The binder covers a surface of the target where strands form an aromatic floor, bordered by loops and a stretch of helix that carry lysines and arginines. The target is a YD repeat-containing protein from Eubacteriales, possibly a single domain of it, and the binder is a nanobody of 119 residues. All structures and outcomes here are computed, so each change in binding is a prediction and not a measurement.

Target sequence: MKLIGYREANFRPDNGKGEEIKGYMIYLGNEIDPRRGGGMEAERQYLTQSKIDREGISLPELCGKDVNVYYNRYGKIASIRPMDD

Starting nanobody: QVQLVESGGGLVQAGGSLRLSCAASGYTFDNSFMGWYRQAPGKERELVAGIFDDGDDTYYADSVKGRFTISRDNAKNTVYLQMNSLKPEDTAVYYCAAQRLDYDFTTYWGQGTQVTVSS

A model of the two together, with the target as the first chain:
Amino acid sequence: MKLIGYREANFRPDNGKGEEIKGYMIYLGNEIDPRRGGGMEAERQYLTQSKIDREGISLPELCGKDVNVYYNRYGKIASIRPMDD
Amino acid sequence: QVQLVESGGGLVQAGGSLRLSCAASGYTFDNSFMGWYRQAPGKERELVAGIFDDGDDTYYADSVKGRFTISRDNAKNTVYLQMNSLKPEDTAVYYCAAQRLDYDFTTYWGQGTQVTVSS
């Protein structure tokens, strides 16, 4: 799986009131079997800055690279690590 | 069509407990922030507790930490707020809200449930 990209996605839960919650929308891809189609399957998930910090994820270092994605029991990203670790 | 329906409000003595429920229909919790908000008369609405769709990240206002617990039941598409050690200051209309974590951060609101804590 490849980290295709990431972008800031900060929001204020109370429609622009209260404290801003920081995070990123991230984009992941897998190659589609060329016998069945072409290109990549893509998915997106939101990661809080809190999770990024807690899990030691470096989006700039991982962007454009193959990564190992670890999921929790809800099917959401728990962590992302460089492939070959 | 998205609907959020709160329940579990009422009148309770100080020191008591209530559990609020928010049942969602026409909405899945994927890529969402679910929050409980409250508004007392003459005050601005405030975020009381929130939970992200990953089940790992929660938020609590300082005034309720240690007393309130937010949780979710994905099978029932429901979010709960357990409120313990209630104080007269907790008296408010409590609202459930769902906020999409995408480009526009669209928010859907319930109609609210009254919580009244008598001294």
């Amino acid at each position: 799986m490849k980290l295709i990209g990431y972008r800031e996605a900060n929001f204020r839960p109370d429609n622009g009131k209260g404290e801003e919650i920081k995070g990123y929308m991230i984009y992941l891809g897998n190659e589609i079997d060329p016998r069945r189609g072409g290109g990549m399957e893509a998915e997106r998930q939101y990661l809080t800055q809190s999770k990024i910090d807690r899990e030691g994820i470096s989006l700039p270092e991982l962007c454009g690279k193959d990564v190992n994605v670890y999921y929790n029991r809800y099917g959401k990203i728990a962590s992302i690590r460089p492939m070959d670790d | 069509q998205v609907q959020l329906v709160e329940s579990g409000g009422g009148l309770v003595q100080a020191g008591g407990s209530l559990r609020l429920s928010c049942a969602a229909s026409g909405y899945t919790f994927d890529n969402s922030f679910m929050g409980w908000y409250r508004q007392a008369p003459g005050k601005e609405r405030e975020l009381v507790a929130g939970i992200f769709d990953d089940g790992d990240d929660t938020y609590y206002a300082d005034s309720v930490k240690g007393r309130f617990t937010i949780s979710r039941d994905n099978a029932k598409n429901t979010v709960y707020l357990q409120m313990n050690s209630l104080k007269p200051e907790d008296t408010a209309v409590y609202y459930c809200a769902a906020q999409r974590l995408d480009y526009d951060f669209t928010t859907y609101w319930g109609q609210g449930t009254q919580v009244t804590v008598s001294s």

Numbering runs sequentially along each chain, without an antibody scheme. At the start, the binder's Phe33 (CDR1), Phe52 (CDR2), Leu101 and Phe105 (both CDR3) gather around the target's Phe11, while aspartates in CDR1 and CDR2 face the target's Lys51, Arg54 and Lys76. Each step mutates the best design so far, called the reference, and is compared with it.

## Step 1: D53I and D57Q

Following D53I and D57Q, the target is predicted to be bound worse than by the reference. In CDR2, Asp53 forms a salt bridge with the target's Lys76, while Asp57 pairs with its Arg54 and hydrogen bonds to its Thr48. The mutant has no reliable placement on the target. Losing negative charge beside a basic surface is a plausible cause, but neither mutation can be blamed alone.

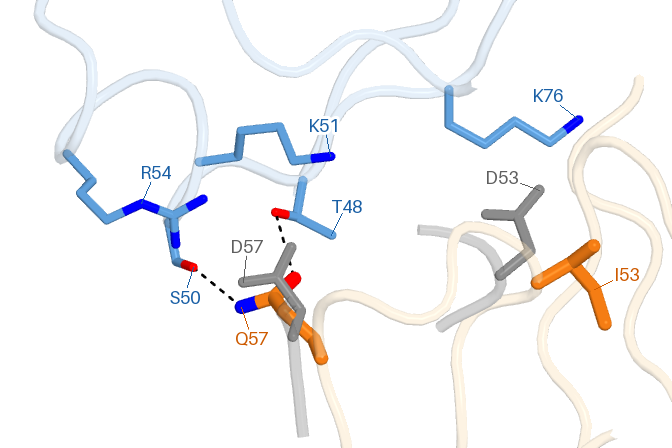
D53I and D57Q near the target's Thr48, Lys51, Arg54 and Lys76, with old side chains in gray, new ones in orange and target residues in blue. Each close-up shows one of several predicted models, with close polar atoms joined by dashes; the text counts only contacts that most of the models share.

## Step 2: G55I and L101F

When it comes to G55I with L101F, predicted binding gets worse. The binder's Gly55, in CDR2, only grazes the target's Tyr74, whereas its Leu101 rests against the target's Phe11 and Tyr46. Both mutations add bulk, so crowding is possible, but the modelled complex is too uncertain to show it.

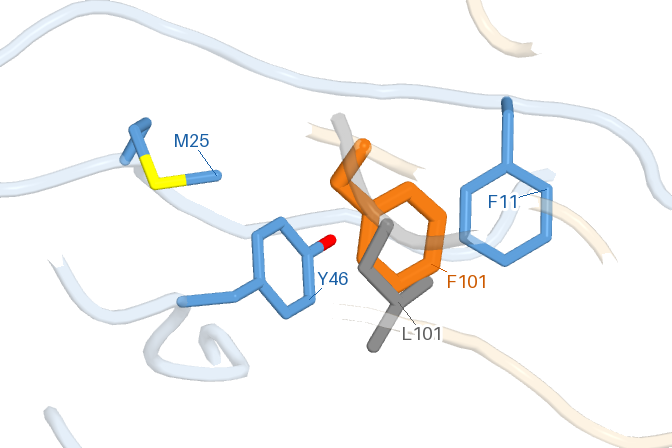
L101F beside the target's Phe11, Met25 and Tyr46.

## Step 3: D57N and L101W

Under D57N and L101W, the interface is expected to become weaker. Asparagine removes the charge that the binder's Asp57 offers to the target's Arg54, and tryptophan puts a large double ring where leucine meets the target's Phe11 and Tyr46. Either could matter, and no dependable structure emerges to separate them.

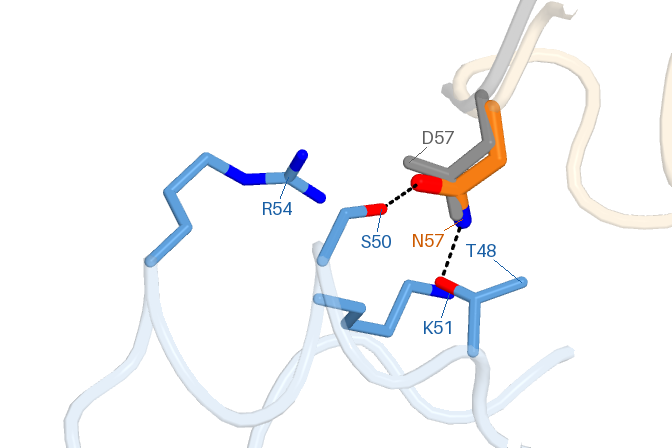
D57N with the target's Thr48, Ser50, Lys51 and Arg54.

## Step 4: F52G and Y103R

For F52G with Y103R, the computed verdict is that binding worsens. The binder's Phe52 lies against the target's Phe11, Ile21, Tyr46 and Thr48, and glycine leaves nothing to fill that space. In CDR3, Tyr103 leans on the target's Arg7 and hydrogen bonds to its Tyr27, so an arginine here could bring like charges together. With the mutant's position unresolved, both explanations remain inferences.

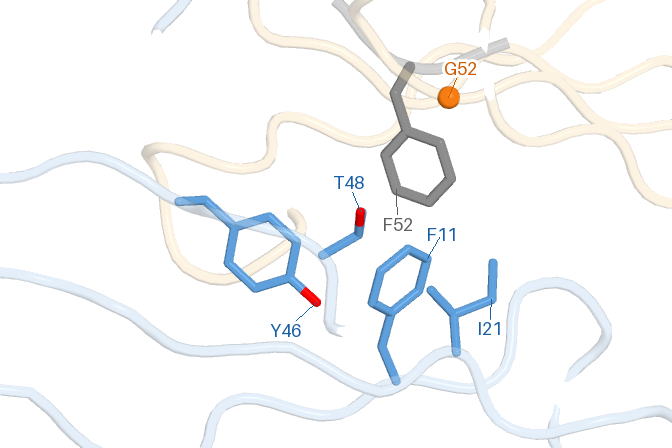
F52G among the target's Phe11, Ile21, Tyr46 and Thr48.

## Step 5: L101D

After L101D, predicted binding deteriorates. This single mutation puts a carboxylate where the binder's leucine touches the rings of the target's Phe11 and Tyr46. No trustworthy complex results, but a short, charged side chain is probably a poor substitute for leucine's nonpolar shape.

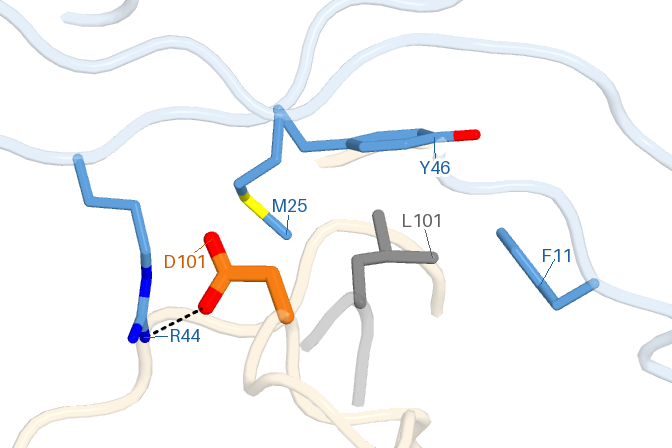
L101D with the target's Phe11, Met25, Arg44 and Tyr46.

## Step 6: L101M

The binder carrying L101M is predicted to underperform the reference. Methionine is hydrophobic and close to leucine in size, yet it too leaves the binding arrangement uncertain. Hydrophobicity alone therefore seems insufficient against the target's Phe11 and Tyr46, and leucine's compact, branched shape may be what fits.

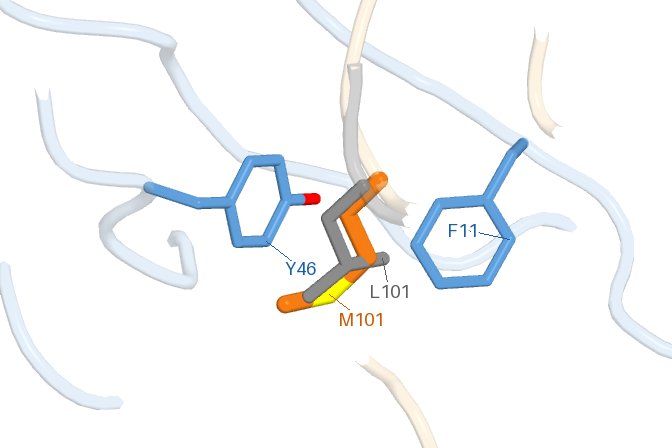
L101M next to the target's Phe11 and Tyr46.

## Step 7: Y103P

Following Y103P, the target is expected to be bound about as well as by the reference. The binder gives up tyrosine's contact with the target's Arg7 and its hydrogen bond to the target's Tyr27, and proline merely brushes the target's Arg7, Met25 and Arg44. The tyrosine's interactions apparently contribute little, a reminder that a visible hydrogen bond need not be an important one. The reference keeps Tyr103.

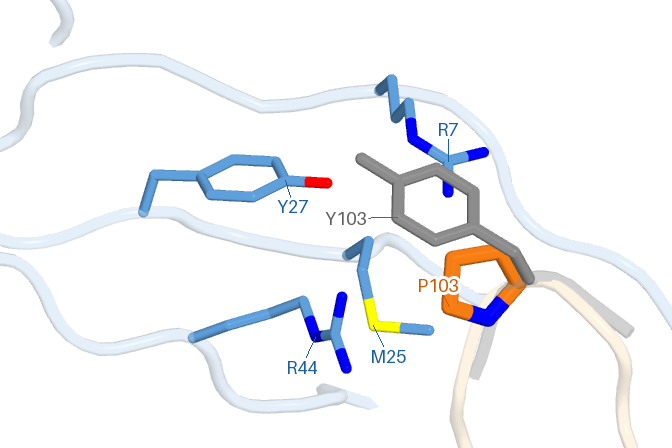
Y103P near the target's Arg7, Met25, Tyr27 and Arg44.

## Step 8: D54I

With D54I, modelled binding gets worse. The binder's Asp54, in CDR2, forms a salt bridge with the target's Lys51, makes a backbone hydrogen bond with its Asn72 and lies against its Lys76. The isoleucine mutant cannot be placed with confidence. A likely reason is that a hydrocarbon side chain offers no countercharge to the neighbouring lysines.

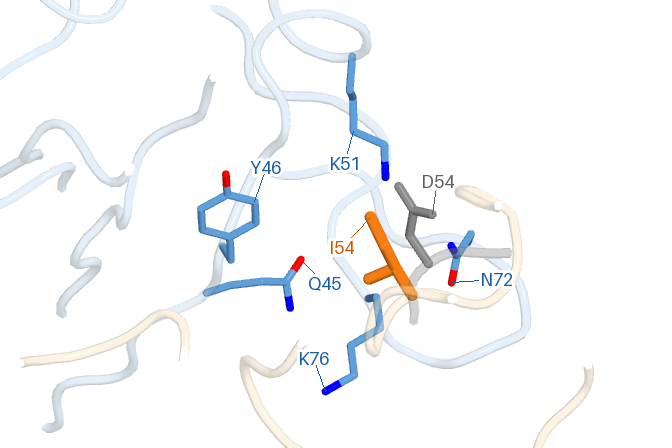
D54I with the target's Gln45, Tyr46, Lys51, Asn72 and Lys76.

## Step 9: D54F and D56V

Under D54F and D56V, the predicted interface becomes weaker. Phenylalanine cannot reproduce the salt bridge from the binder's Asp54 to the target's Lys51, and valine replaces a CDR2 aspartate that only skims the target's Asn72. The geometry is again unsettled. The result agrees with step 8, although it does not isolate either mutation.

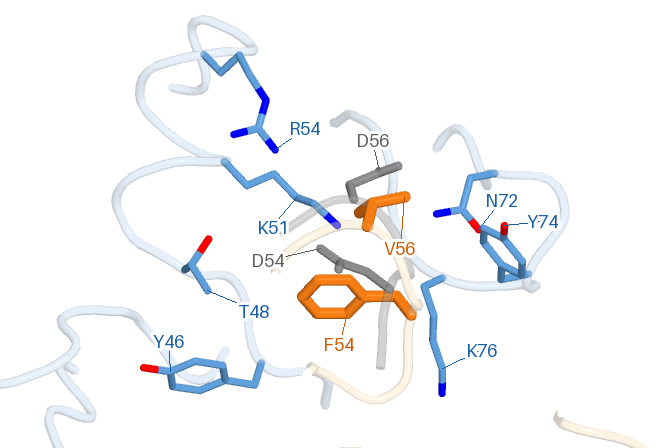
D54F and D56V near the target's Lys51, Arg54, Asn72, Tyr74 and Lys76.

## Step 10: F52M

For F52M, the predicted verdict is improved binding. Methionine keeps the contacts with the target's Tyr46 and Thr48 but gives up those that phenylalanine makes with its Phe11 and Ile21. The binder's Tyr59 now reaches that Ile21, and the binder's Asp30 trades its salt bridge with the target's Lys76 for a backbone hydrogen bond, joined by a hydrogen bond from neighbouring Asn31. The binder's Asp57 and Tyr103 stop pressing against the target's Thr48 and Arg7, respectively.

A slimmer, flexible side chain may let the loops settle more comfortably while still filling space that glycine would leave empty. F52M is carried into the new reference.

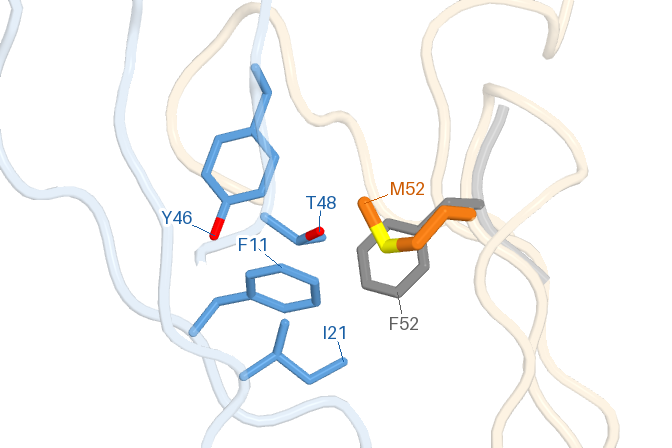
F52M among the target's Phe11, Ile21, Tyr46 and Thr48.

## Step 11: Q99V

After Q99V, predicted binding remains comparable. In CDR3, valine touches the target's Phe11 just as glutamine does. The binder's Met52 gains contact with the target's Ile21, while framework Tyr37 loses contact with the target's Asp14. The glutamine amide seems dispensable, but valine brings no clear advantage and is not kept.

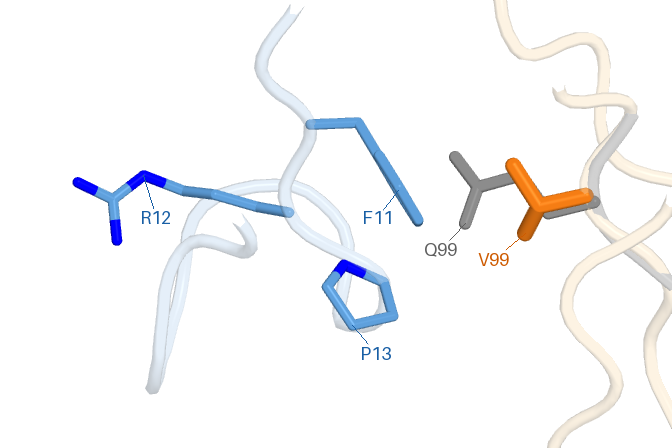
Q99V beside the target's Phe11, Arg12 and Pro13.

## Step 12: D56E and D57E

The binder carrying D56E and D57E is predicted to outperform the reference. Both mutations keep the charge and lengthen the side chain by one carbon. Glu56, like the aspartate before it, has only a glancing contact with the target's Asn72. Glu57 retains the hydrogen bond to the target's Thr48 and now lies against that residue and the target's Lys51, although the salt bridge to the target's Arg54 is gone.

Extra reach may give a closer fit, but the two mutations are not tested separately. Both enter the reference.

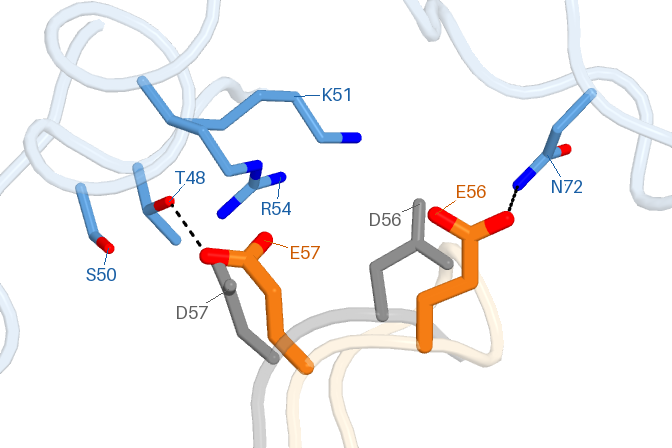
D56E and D57E with the target's Thr48, Ser50, Lys51, Arg54 and Asn72.

## Step 13: D54K

Following D54K, the target is predicted to be bound far worse than by the reference. The salt bridge to the target's Lys51 and the backbone hydrogen bond to its Asn72 disappear, and the new lysine lies against the target's Gln45, Gly75 and Lys76. The binder's Glu56 picks up a salt bridge with that Lys76, but its Asp30, Asn31 and Asp53 each lose an interaction there. Reversing the charge probably pushes CDR2 out of its original arrangement.

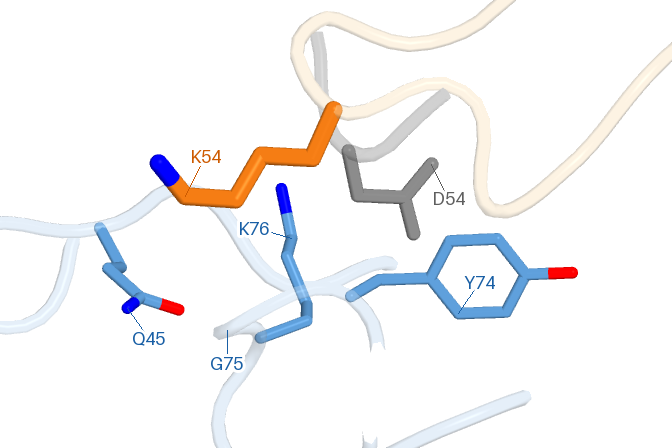
D54K near the target's Gln45, Tyr74, Gly75 and Lys76, with the old binder superposed on the new pose.

## Step 14: D102E

When it comes to D102E, computed binding gets better. In CDR3, Asp102 meets the target's Arg44 through a backbone hydrogen bond, whereas glutamate forms a salt bridge with it. The binder's Phe105 also gains contact with the target's Met25, while its Gln99 loses a hydrogen bond to the backbone of the target's Arg12. The added carbon plausibly brings the carboxylate within reach of the arginine. D102E joins the reference.

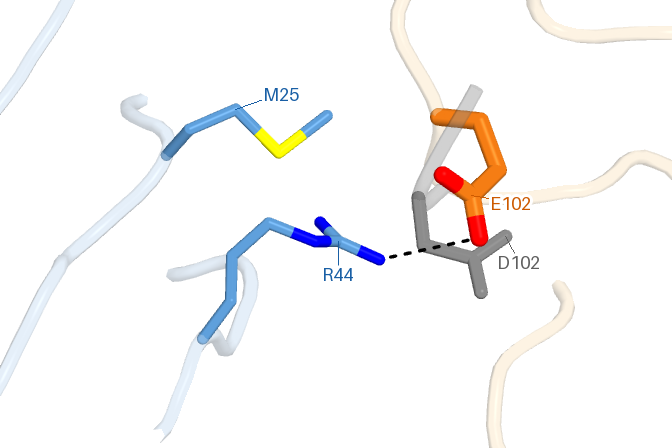
D102E with the target's Met25 and Arg44.

## Step 15: F33H

Under F33H, the interface is expected to become much weaker. The binder's Phe33 spans the target's Phe11, Pro13 and Ile21, but histidine keeps only Phe11 of these and touches Tyr46 instead. In CDR3, Leu101 parts from the target's Phe11 and Phe105 from its Met25. New contacts from the binder's Leu47, Met52 and Tyr59 evidently do not compensate. A smaller, more polar ring seems to unsettle the hydrophobic centre of the interface.

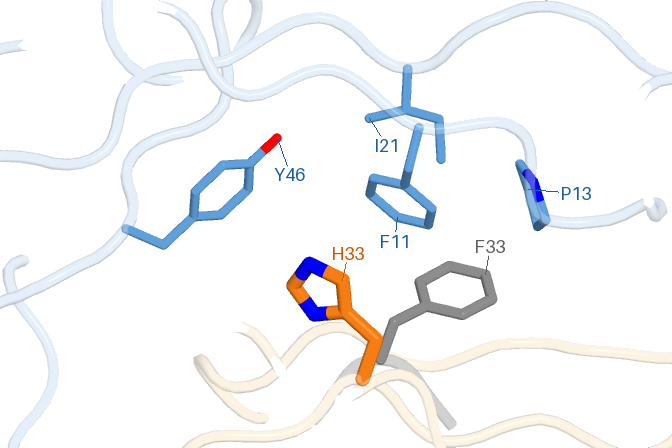
F33H among the target's Phe11, Pro13, Ile21 and Tyr46.

## Step 16: D54R

For D54R, the modelled verdict is far worse binding. The arginine keeps only the contact with the target's Lys76, while the binder's Glu56 takes over the links to the target's Lys51 and Asn72. The binder's Asp30, Met52 and Glu57 lose interactions with the target's Lys76, Thr48 and Lys51, respectively. As with lysine, positive charge appears to cost more than a neighbouring acid can recover.

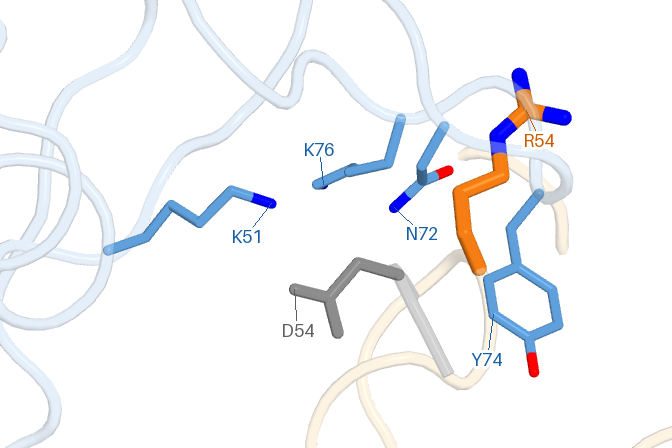
D54R beside the target's Lys51, Asn72, Tyr74 and Lys76.

## Step 17: D54N and F105L

After D54N and F105L, predicted binding deteriorates. Asparagine preserves the backbone hydrogen bond with the target's Asn72 and the contact with its Lys76, but the salt bridge to its Lys51 passes to the binder's Glu56. The binder's Phe105 spreads across the target's Ala9, Asn10, Phe11, Met25 and Tyr46, whereas leucine just grazes Asn10 and Phe11. The lost charge, the lost ring or both could be responsible.

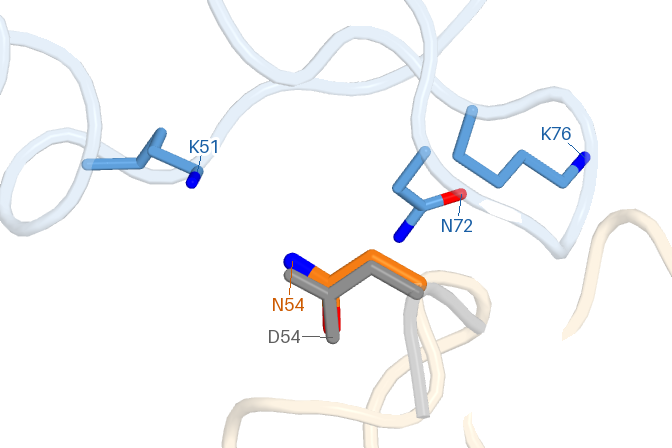
D54N with the target's Lys51, Asn72 and Lys76.

## What the target asks of a binder

The best design overall comes from step 14 and carries F52M, D56E, D57E and D102E. Its interface is modelled with confidence, and it is predicted to bind far better than the starting nanobody.

Final sequence: QVQLVESGGGLVQAGGSLRLSCAASGYTFDNSFMGWYRQAPGKERELVAGIMDDGEETYYADSVKGRFTISRDNAKNTVYLQMNSLKPEDTAVYYCAAQRLEYDFTTYWGQGTQVTVSS

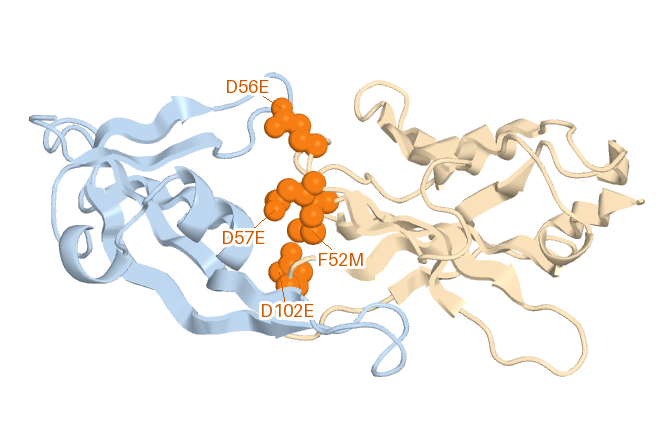
The whole final complex, with the target in pale blue, the binder in pale orange and side chains that differ from the start as orange spheres.

At the centre, the predictions favor well-fitted nonpolar side chains over the target's Phe11, Pro13, Ile21 and Tyr46. In the binder, that means phenylalanine at 33, leucine at 101 and methionine at 52. Phe105 also covers this floor broadly, although its contribution is never isolated.

Around the rim, they favor acidic side chains of suitable length. Binder position 54 calls for aspartate facing the target's Lys51, and position 102 for glutamate reaching the target's Arg44. Glutamates at 56 and 57 are supported as a pair, and the binder's Asp53 keeps its salt bridge with the target's Lys76. Binder positions 99 and 103 look more tolerant, accepting valine and proline respectively.

Above all, the predictions argue against a positive charge at binder position 54 and histidine at 33. They also discourage a hydrophobic residue at 54 and replacement of the binder's Leu101, even by something as similar as methionine.